The target is a Dabb family protein from Mycobacteriales.

Target sequence: MIKHVVAFKFRSEISDLDQQYIFAALNSFPDDYPTMRNWTLAPNSSNRDDTMSHAFIVEFDTRADLDAYLTGAAHEKFVQEVWRPAVKTQIIVTLESVGSIADSE

Starting nanobody, numbered sequentially along the chain: QVQLVESGGGLVQPGGSLRLSCAASGSSLSTYIVGWYRQAPGEQRESVASMNSDGVTDYADSVKGRFTISRDNAKNTVALQMNSLKPEDTAVYYCHALRITRRGYDSYWGQGTQVTVSS

The two are predicted to dock like this:
């Protein structure tokens, strides 16, 4: 299982309304990409670090499913036309499970 | 459909000024986020200045205090006043308009105007 995490902060000129439209577009991704599991988009509520205002988290069964999403034409179009102009800063991490902590066999 | 055409580029000495203009046709820019981007040879295109429909602006740190973005919705134009120009400001400057809607987005780029700062 692959977890893909993107924490981000919008540019100051992106209004609350425009942010809501971008959130709606992001929340439509599980409908557009059936390999996505457990999609979560939420504001950062940390009292310790507020560098990033929001994050989304999504899971894929395989690296190939993640790569198909990242390299797809619709993803690239959204990134170039909306995401890159709207986001001031982001951190992207992709996490791969190294195994279950479960002790049963 | 929106078409954007930049003008006002040219050759200028360091410390000089230029005013870039971007004329839009096809639709009003009044509801768009408008901006200026630049790209030097071998570099990625970078944001220089932007302004939303409410007048909220964002500037790259390298141009703060020297450049000013403005818009004139009646003339359907966007401008970039560039003062105290430096050789590192040399680039092709592009006008950009972005509108995000519930149903999607509209994004348009101009073809660019060259600014060269050289003694």
């Amino acid at each position: 299982m692959i977890k893909h995490v993107v924490a981000f902060k919008f540019r100051s000129e992106i209004s609350d309304l425009d942010q809501q439209y971008i959130f709606a577009a992001l929340n439509s991704f599980p409908d557009d990409y059936p390999t996505m599991r457990n999609w979560t988009l939420a504001p950062n509520s940390s009292n310790r670090d507020d560098t990033m205002s929001h994050a989304f988290i999504v899971e894929f069964d395989t690296r190939a499913d993640l790569d198909a999403y990242l390299t797809g034409a619709a993803h690239e179009k959204f990134v170039q036309e909306v995401w890159r102009p709207a986001v001031k800063t982001q951190i992207i991490v992709t996490l791969e499970s190294v195994g279950s902590i479960a002790d049963s066999e | 459909q929106v078409q954007l055409v930049e003008s006002g580029g040219g050759l200028v000495q360091p410390g000089g000024s230029l005013r870039l203009s971007c004329a839009a046709s096809g639709s009003s820019l009044s509801t768009y986020i408008v901006g200026w981007y630049r790209q030097a040879p071998g570099e990625q295109r970078e944001s220089v200045a932007s302004m939303n429909s409410d007048g909220v602006t964002d500037y790259a740190d390298s141009v703060k205090g020297r450049f000013t973005i403005s818009r004139d919705n009646a003339k359907n134009t966007v401008a970039l006043q560039m003062n105290s120009l430096k050789p590192e400001d040399t680039a092709v400057y592009y006008c950009h308009a972005l509108r995000i809607t519930r149903r999607g987005y509209d994004s348009y780029w101009g073809q660019g105007t060259q600014v060269t700062v050289s003694s």

All structures and binding outcomes here are computational predictions, not measurements.

## Variant 1

Binder Ser107, in CDR3, rests against target Glu81 and hydrogen-bonds to it. What does p.Ser107Lys do?

Predicted binding is much weaker, with no reliable pose. Lysine might be expected to pair with glutamate, so the contacts do not explain the loss.

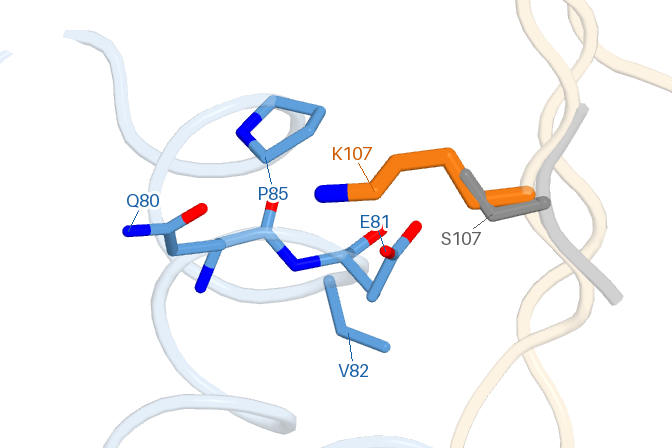
The p.Ser107Lys mutation overlaid on the parent pose, with the old side chain gray, the new one orange, and target Gln80, Glu81, Val82 and Pro85 blue. In every panel, a dashed line is a polar contact in that particular model; the text counts only contacts that most of the models share.

## Variant 2

Binder Asp58, in CDR2, hydrogen-bonds to target Ser12. In CDR3, Arg102 touches target Tyr21, and Tyr105 touches target Glu81 and Val82. How does p.Asp58Val + p.Arg102Val + p.Tyr105Asn fare?

It is predicted to bind much worse and cannot be placed confidently. Losing hydrogen bonds and aromatic packing could both contribute.

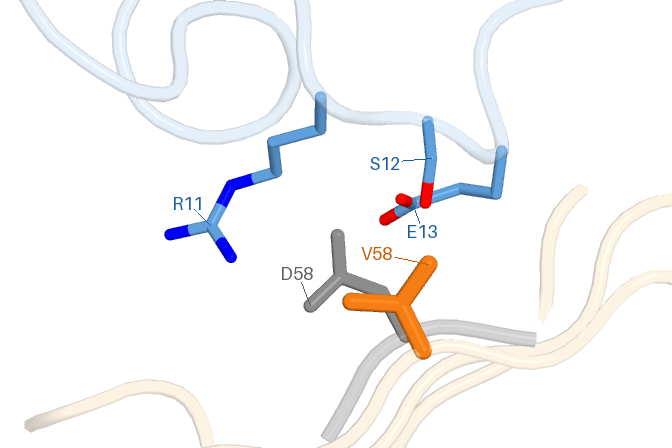
The p.Asp58Val mutation on the parent pose, with target Arg11, Ser12 and Glu13.

## Variant 3

Binder Ser50, in CDR2, contacts and hydrogen-bonds to target Glu13. What follows from p.Ser50Asp?

The mutation is predicted to weaken binding, leaving the pose uncertain. Aspartate may crowd this spot and repel the glutamate.

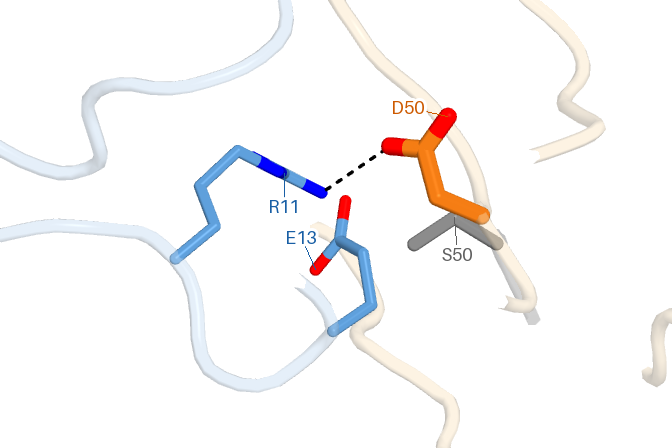
The p.Ser50Asp mutation beside target Arg11 and Glu13.

## Variant 4

In CDR3, Leu98 grazes target Glu81 and Pro85, while Ser107 bonds to that glutamate. What about p.Leu98Pro + p.Ser107Lys?

Predicted binding is much weaker, without a dependable pose. The lysine alone produces a large loss, so proline's effect is unknown.

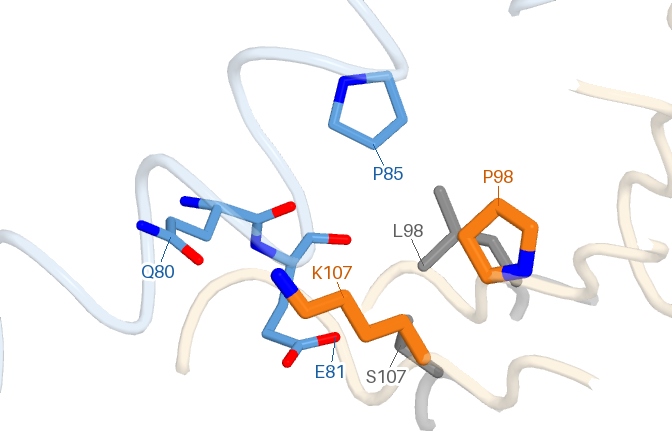
The p.Leu98Pro + p.Ser107Lys pair on the parent pose, with target Gln80, Glu81 and Pro85.

## Variant 5

What happens when p.Ser50Val replaces the binder serine that hydrogen-bonds to target Glu13?

The variant is predicted to bind much worse, and its placement is unresolved. Branched, nonpolar valine probably fits poorly so close to charged target side chains.

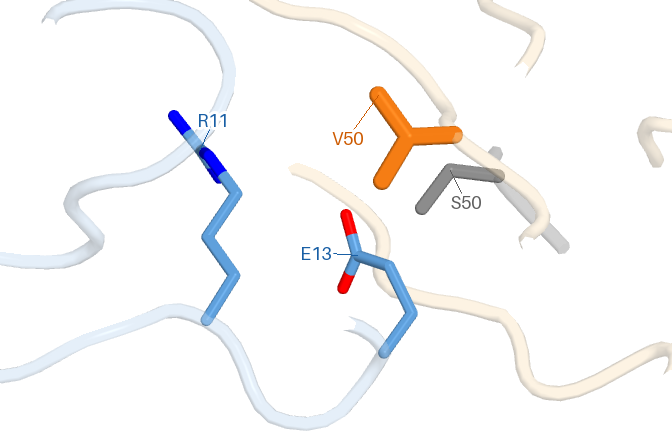
The p.Ser50Val mutation beside target Arg11 and Glu13.

## Variant 6

Val56 in CDR2 touches target Ser12 and Glu13, and Ile100 in CDR3 lies against the target's helical Asp18, Tyr21 and Ile22. How does p.Val56Ile + p.Ile100Leu compare?

It is predicted to bind better and becomes the parent sequence. Binder Ile56 touches only target Glu13, while Leu100 keeps the helix contacts and adds target Val82. Leucine may fill this largely hydrophobic patch better, although neither mutation is tested alone.

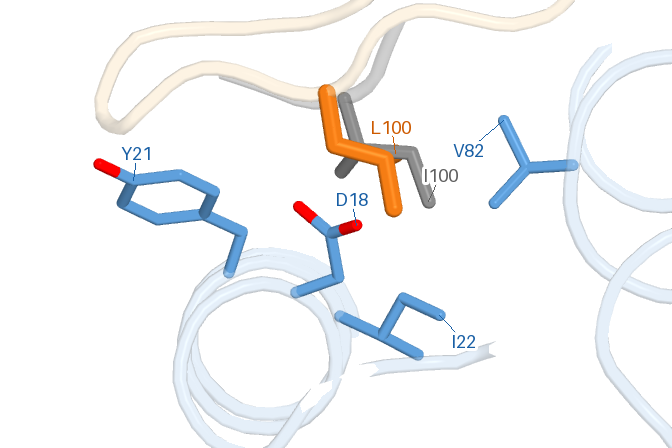
The p.Ile100Leu mutation among target Asp18, Tyr21, Ile22 and Val82.

## Variant 7

Binder Asp58 bonds to target Ser12 and now forms a salt bridge with target Lys88. Ile33 in CDR1 skims target Glu13, Ile14 and Asp18, and binder Leu98 skims target Glu81, Val82 and Pro85. What does p.Ile33Asn + p.Asp58Tyr + p.Leu98His do?

It is predicted to diminish binding greatly, and no clear pose emerges. Removing the aspartate's polar contacts is one plausible cause, and replacing hydrophobic side chains is another.

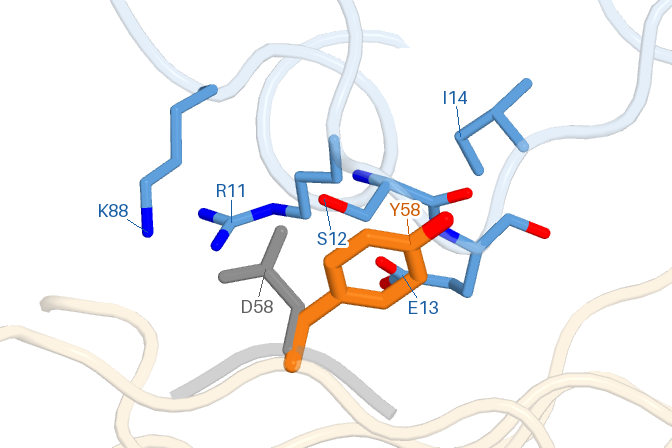
The p.Asp58Tyr mutation on the parent pose, near target Arg11, Ser12, Glu13 and Lys88.

## Variant 8

Binder Tyr59 makes a backbone hydrogen bond to target Lys88, and binder Ser107 bonds to the side chain and backbone of target Glu81. How does p.Tyr59Thr + p.Ser107Asp fare?

Predicted binding is much weaker, with no trustworthy pose. Aspartate may repel the glutamate, though threonine could also contribute.

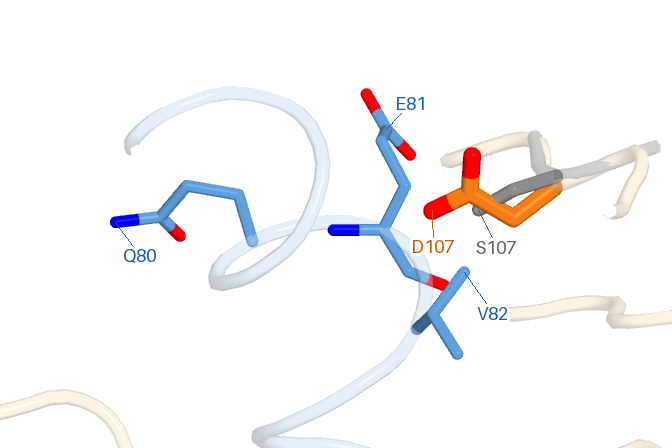
The p.Ser107Asp mutation on the parent pose, with target Gln80, Glu81 and Val82.

## Variant 9

Binder Tyr105 hydrogen-bonds to target Lys77 and covers the target's helical Glu81 and Val82. What comes of p.Tyr105Leu?

The variant is predicted to bind much worse and has no settled placement. Leucine lacks both the broad ring and the hydrogen-bond donor, which this surface probably favors.

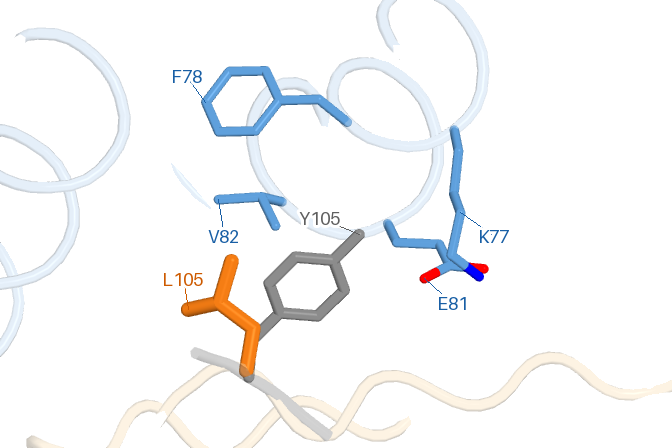
The p.Tyr105Leu mutation beside target Lys77, Phe78, Glu81 and Val82.

## Variant 10

What if p.Tyr105Trp replaces that same tyrosine against target Lys77, Glu81 and Val82?

This is predicted to strengthen binding and enters the parent sequence. Trp105 lies against target Phe78, Glu81 and Val82, and hydrogen-bonds to Glu81 instead of Lys77. Binder Ser107 and Trp109 lose their bonds to that glutamate's side chain, but broader aromatic packing seems to outweigh this.

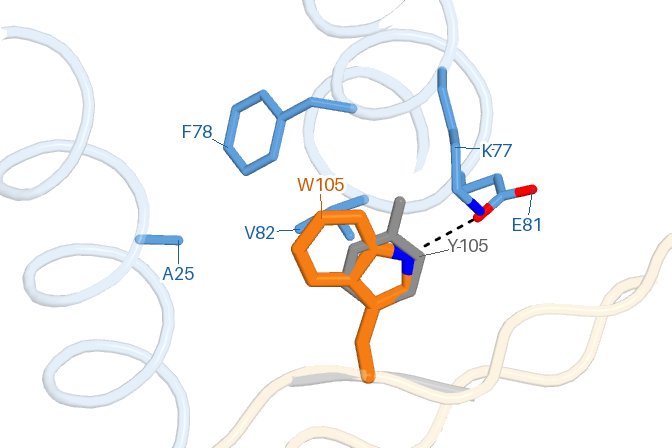
The p.Tyr105Trp mutation with target Ala25, Lys77, Phe78, Glu81 and Val82.

## Variant 11

Binder Asp58 engages target Arg11, Ser12 and Lys88, while binder Leu98 brushes target Glu81, Val82 and Pro85. What does p.Asp58Tyr + p.Leu98Phe do?

It is predicted to weaken binding sharply. Phe98 presses on target Val82 and Pro85, and Tyr58 on target Arg11 and Glu13. However, the bonds to target Ser12 vanish, as do the salt bridge and binder Tyr59's backbone bond to target Lys88. The new packing probably cannot replace this polar network.

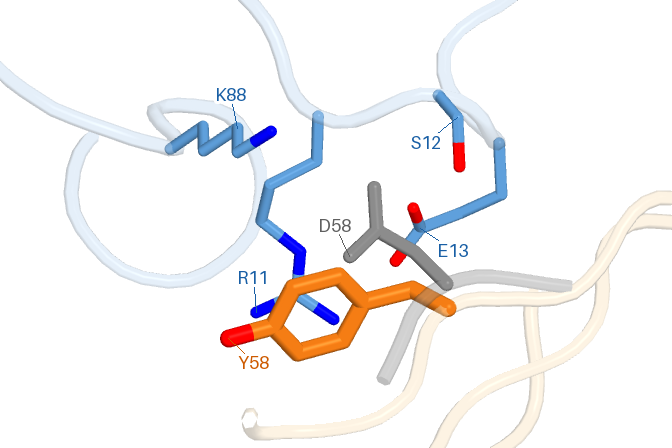
The p.Asp58Tyr mutation with target Arg11, Ser12, Glu13 and Lys88.

## Variant 12

In CDR2, Ile56 touches target Glu13, Asp58 bonds to target Ser12 and Lys88, and Tyr59's backbone bonds to that lysine. How does p.Ile56Phe + p.Asp58Gly + p.Tyr59His compare?

Predicted binding is much weaker, and the pose is uncertain. Losing the aspartate is again a likely factor, though it is not isolated.

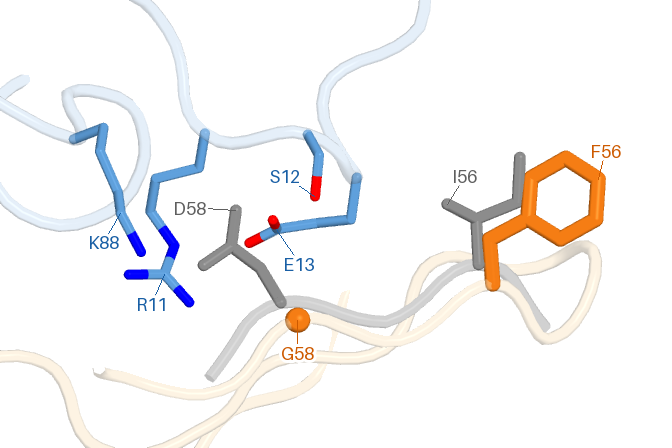
The p.Ile56Phe + p.Asp58Gly mutations on the parent pose, with target Arg11, Ser12, Glu13 and Lys88.

## Variant 13

Binder Ile56 leans on target Glu13. What is the effect of p.Ile56Leu?

Predicted binding is about the same, so the parent sequence stays. Leucine keeps the contact, although binder Ile33 loses its packing against that glutamate. Either branching pattern appears acceptable.

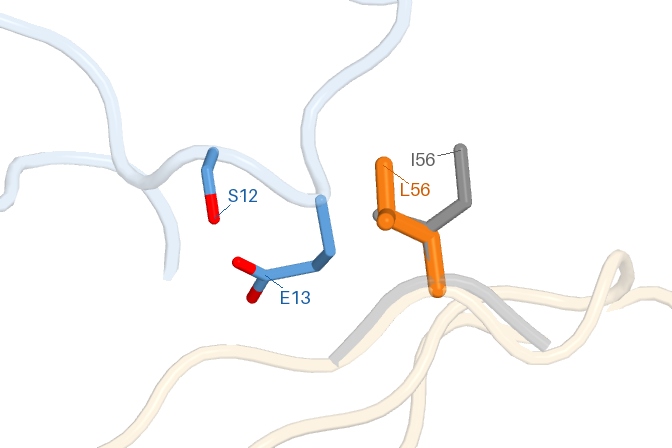
The p.Ile56Leu mutation beside target Ser12 and Glu13.

## Variant 14

Binder Ser50 now hydrogen-bonds to target Arg11 and Glu13. What does p.Ser50Gly do?

It is predicted to boost binding and is carried forward. Glycine scarcely reaches either residue, but binder Ile56 gains contact with target Ser12. Given the losses with aspartate and valine, space probably matters more here than hydrogen bonding, with glycine letting CDR2 settle against the target loop.

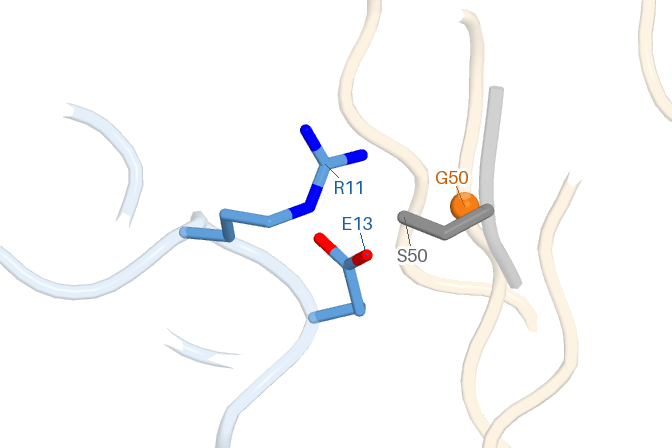
The p.Ser50Gly mutation beside target Arg11 and Glu13.

## Variant 15

Binder Arg102 rests on target Tyr21, which binder Thr101 only grazes. What follows from p.Thr101Asn + p.Arg102Asp?

Predicted binding is essentially unchanged, and the pair is not kept. Both contacts persist, though binder Leu100 loses target Val82. The tolerated charge reversal suggests that position 102 need not be positive.

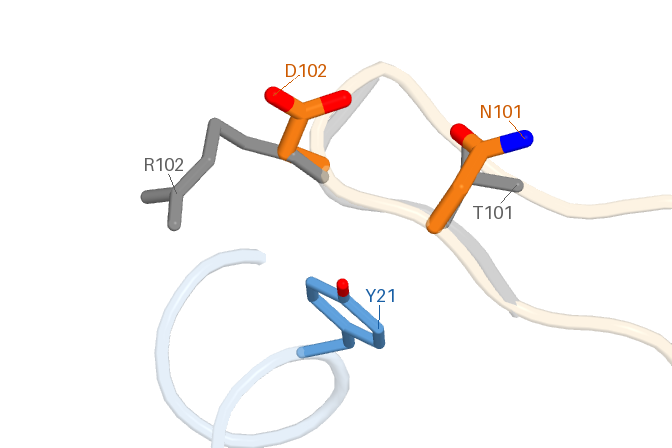
The p.Thr101Asn + p.Arg102Asp pair beside target Tyr21.

## Variant 16

Thr31 in CDR1 has no consistent target contact, binder Thr101 skims target Tyr21, and binder Ser107 touches target Glu81 and bonds to its backbone. How does p.Thr31Gly + p.Thr101Tyr + p.Ser107Phe fare?

Predicted binding is stronger, and all three join the parent sequence. Gly31 and Tyr101 add no contacts, Phe107 lies against target Glu81 without the bond, and binder Trp105 gains target Lys77. Binder Tyr37 and Trp109 lose bonds to the target backbone at Pro85 and Gln80, respectively, and binder His96 loses contact with that proline. Aromatic packing may help, but the contacts neither clearly explain the gain nor single out a mutation.

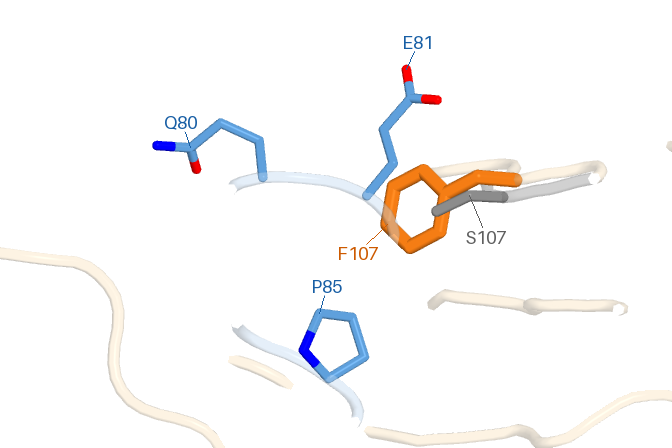
The p.Ser107Phe mutation with target Gln80, Glu81 and Pro85.

## Variant 17

Binder Ile33 lightly touches target Glu13, Ile14 and Asp18, while binder Ile56 covers target Ser12 and Glu13. What about p.Ile33Tyr + p.Ile56Ser?

The variant is predicted to bind much worse, without a reliable pose. Tyrosine may crowd the target loop, and serine may give up useful packing.

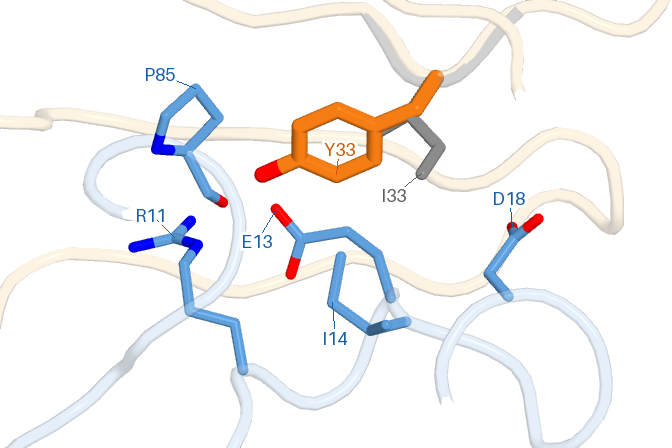
The p.Ile33Tyr mutation on the parent pose, near target Glu13, Ile14 and Asp18.

## Variant 18

Met51 in CDR2 makes only glancing contact with target Glu13. What does p.Met51His do?

Predicted binding is about level, and the parent sequence stays. Histidine is equally peripheral, which may explain the tolerance. Binder His96 regains target Pro85, while binder Ser47 loses its bond to target Arg11.

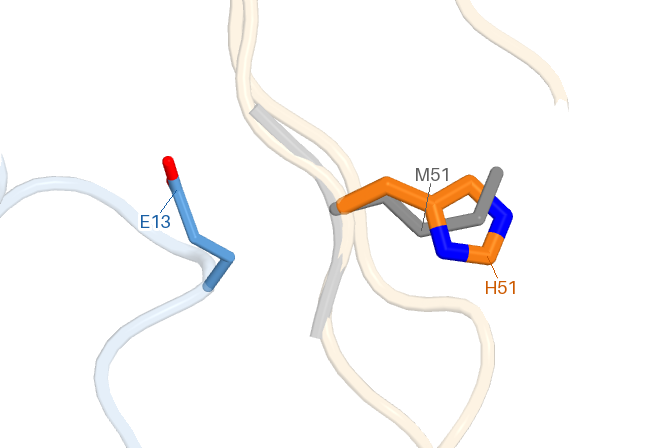
The p.Met51His mutation beside target Glu13.

## What the predictions favor

The best design is variant 16, predicted to bind much better than the start. It carries p.Thr31Gly + p.Ser50Gly + p.Val56Ile + p.Ile100Leu + p.Thr101Tyr + p.Tyr105Trp + p.Ser107Phe.

Final sequence: QVQLVESGGGLVQPGGSLRLSCAASGSSLSGYIVGWYRQAPGEQRESVAGMNSDGITDYADSVKGRFTISRDNAKNTVALQMNSLKPEDTAVYYCHALRLYRRGWDFYWGQGTQVTVSS

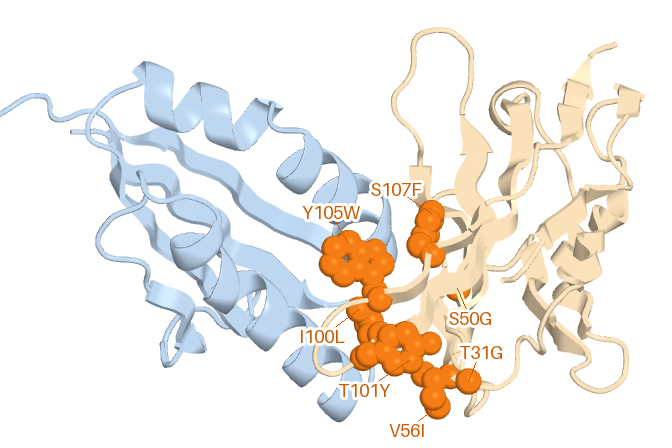
The final complex, with the target pale blue, the binder pale orange and side chains that differ from the start as orange spheres.

Against the target's Arg11–Glu13 loop and Lys88, the predictions favor a CDR2 with glycine at 50, isoleucine or leucine at 56, and aspartate at 58, supported by hydrogen bonds from binder Ser47, Asn52 and the Tyr59 backbone. Every variant replacing Asp58 is predicted to bind much worse, though each carries other mutations.

Against the target helices, they favor hydrophobic and aromatic CDR3 side chains: Leu100 on target Asp18, Tyr21, Ile22 and Val82, Leu98 on target Val82 and Pro85, and Trp105 across target Lys77, Phe78, Glu81 and Val82. Binder Phe107 fits alongside, and positions 51, 101 and 102 appear tolerant. Only Gly50 and Trp105 show predicted gains on their own.

The predictions argue against aspartate or valine at binder position 50, leucine at 105, and lysine or probably aspartate at 107.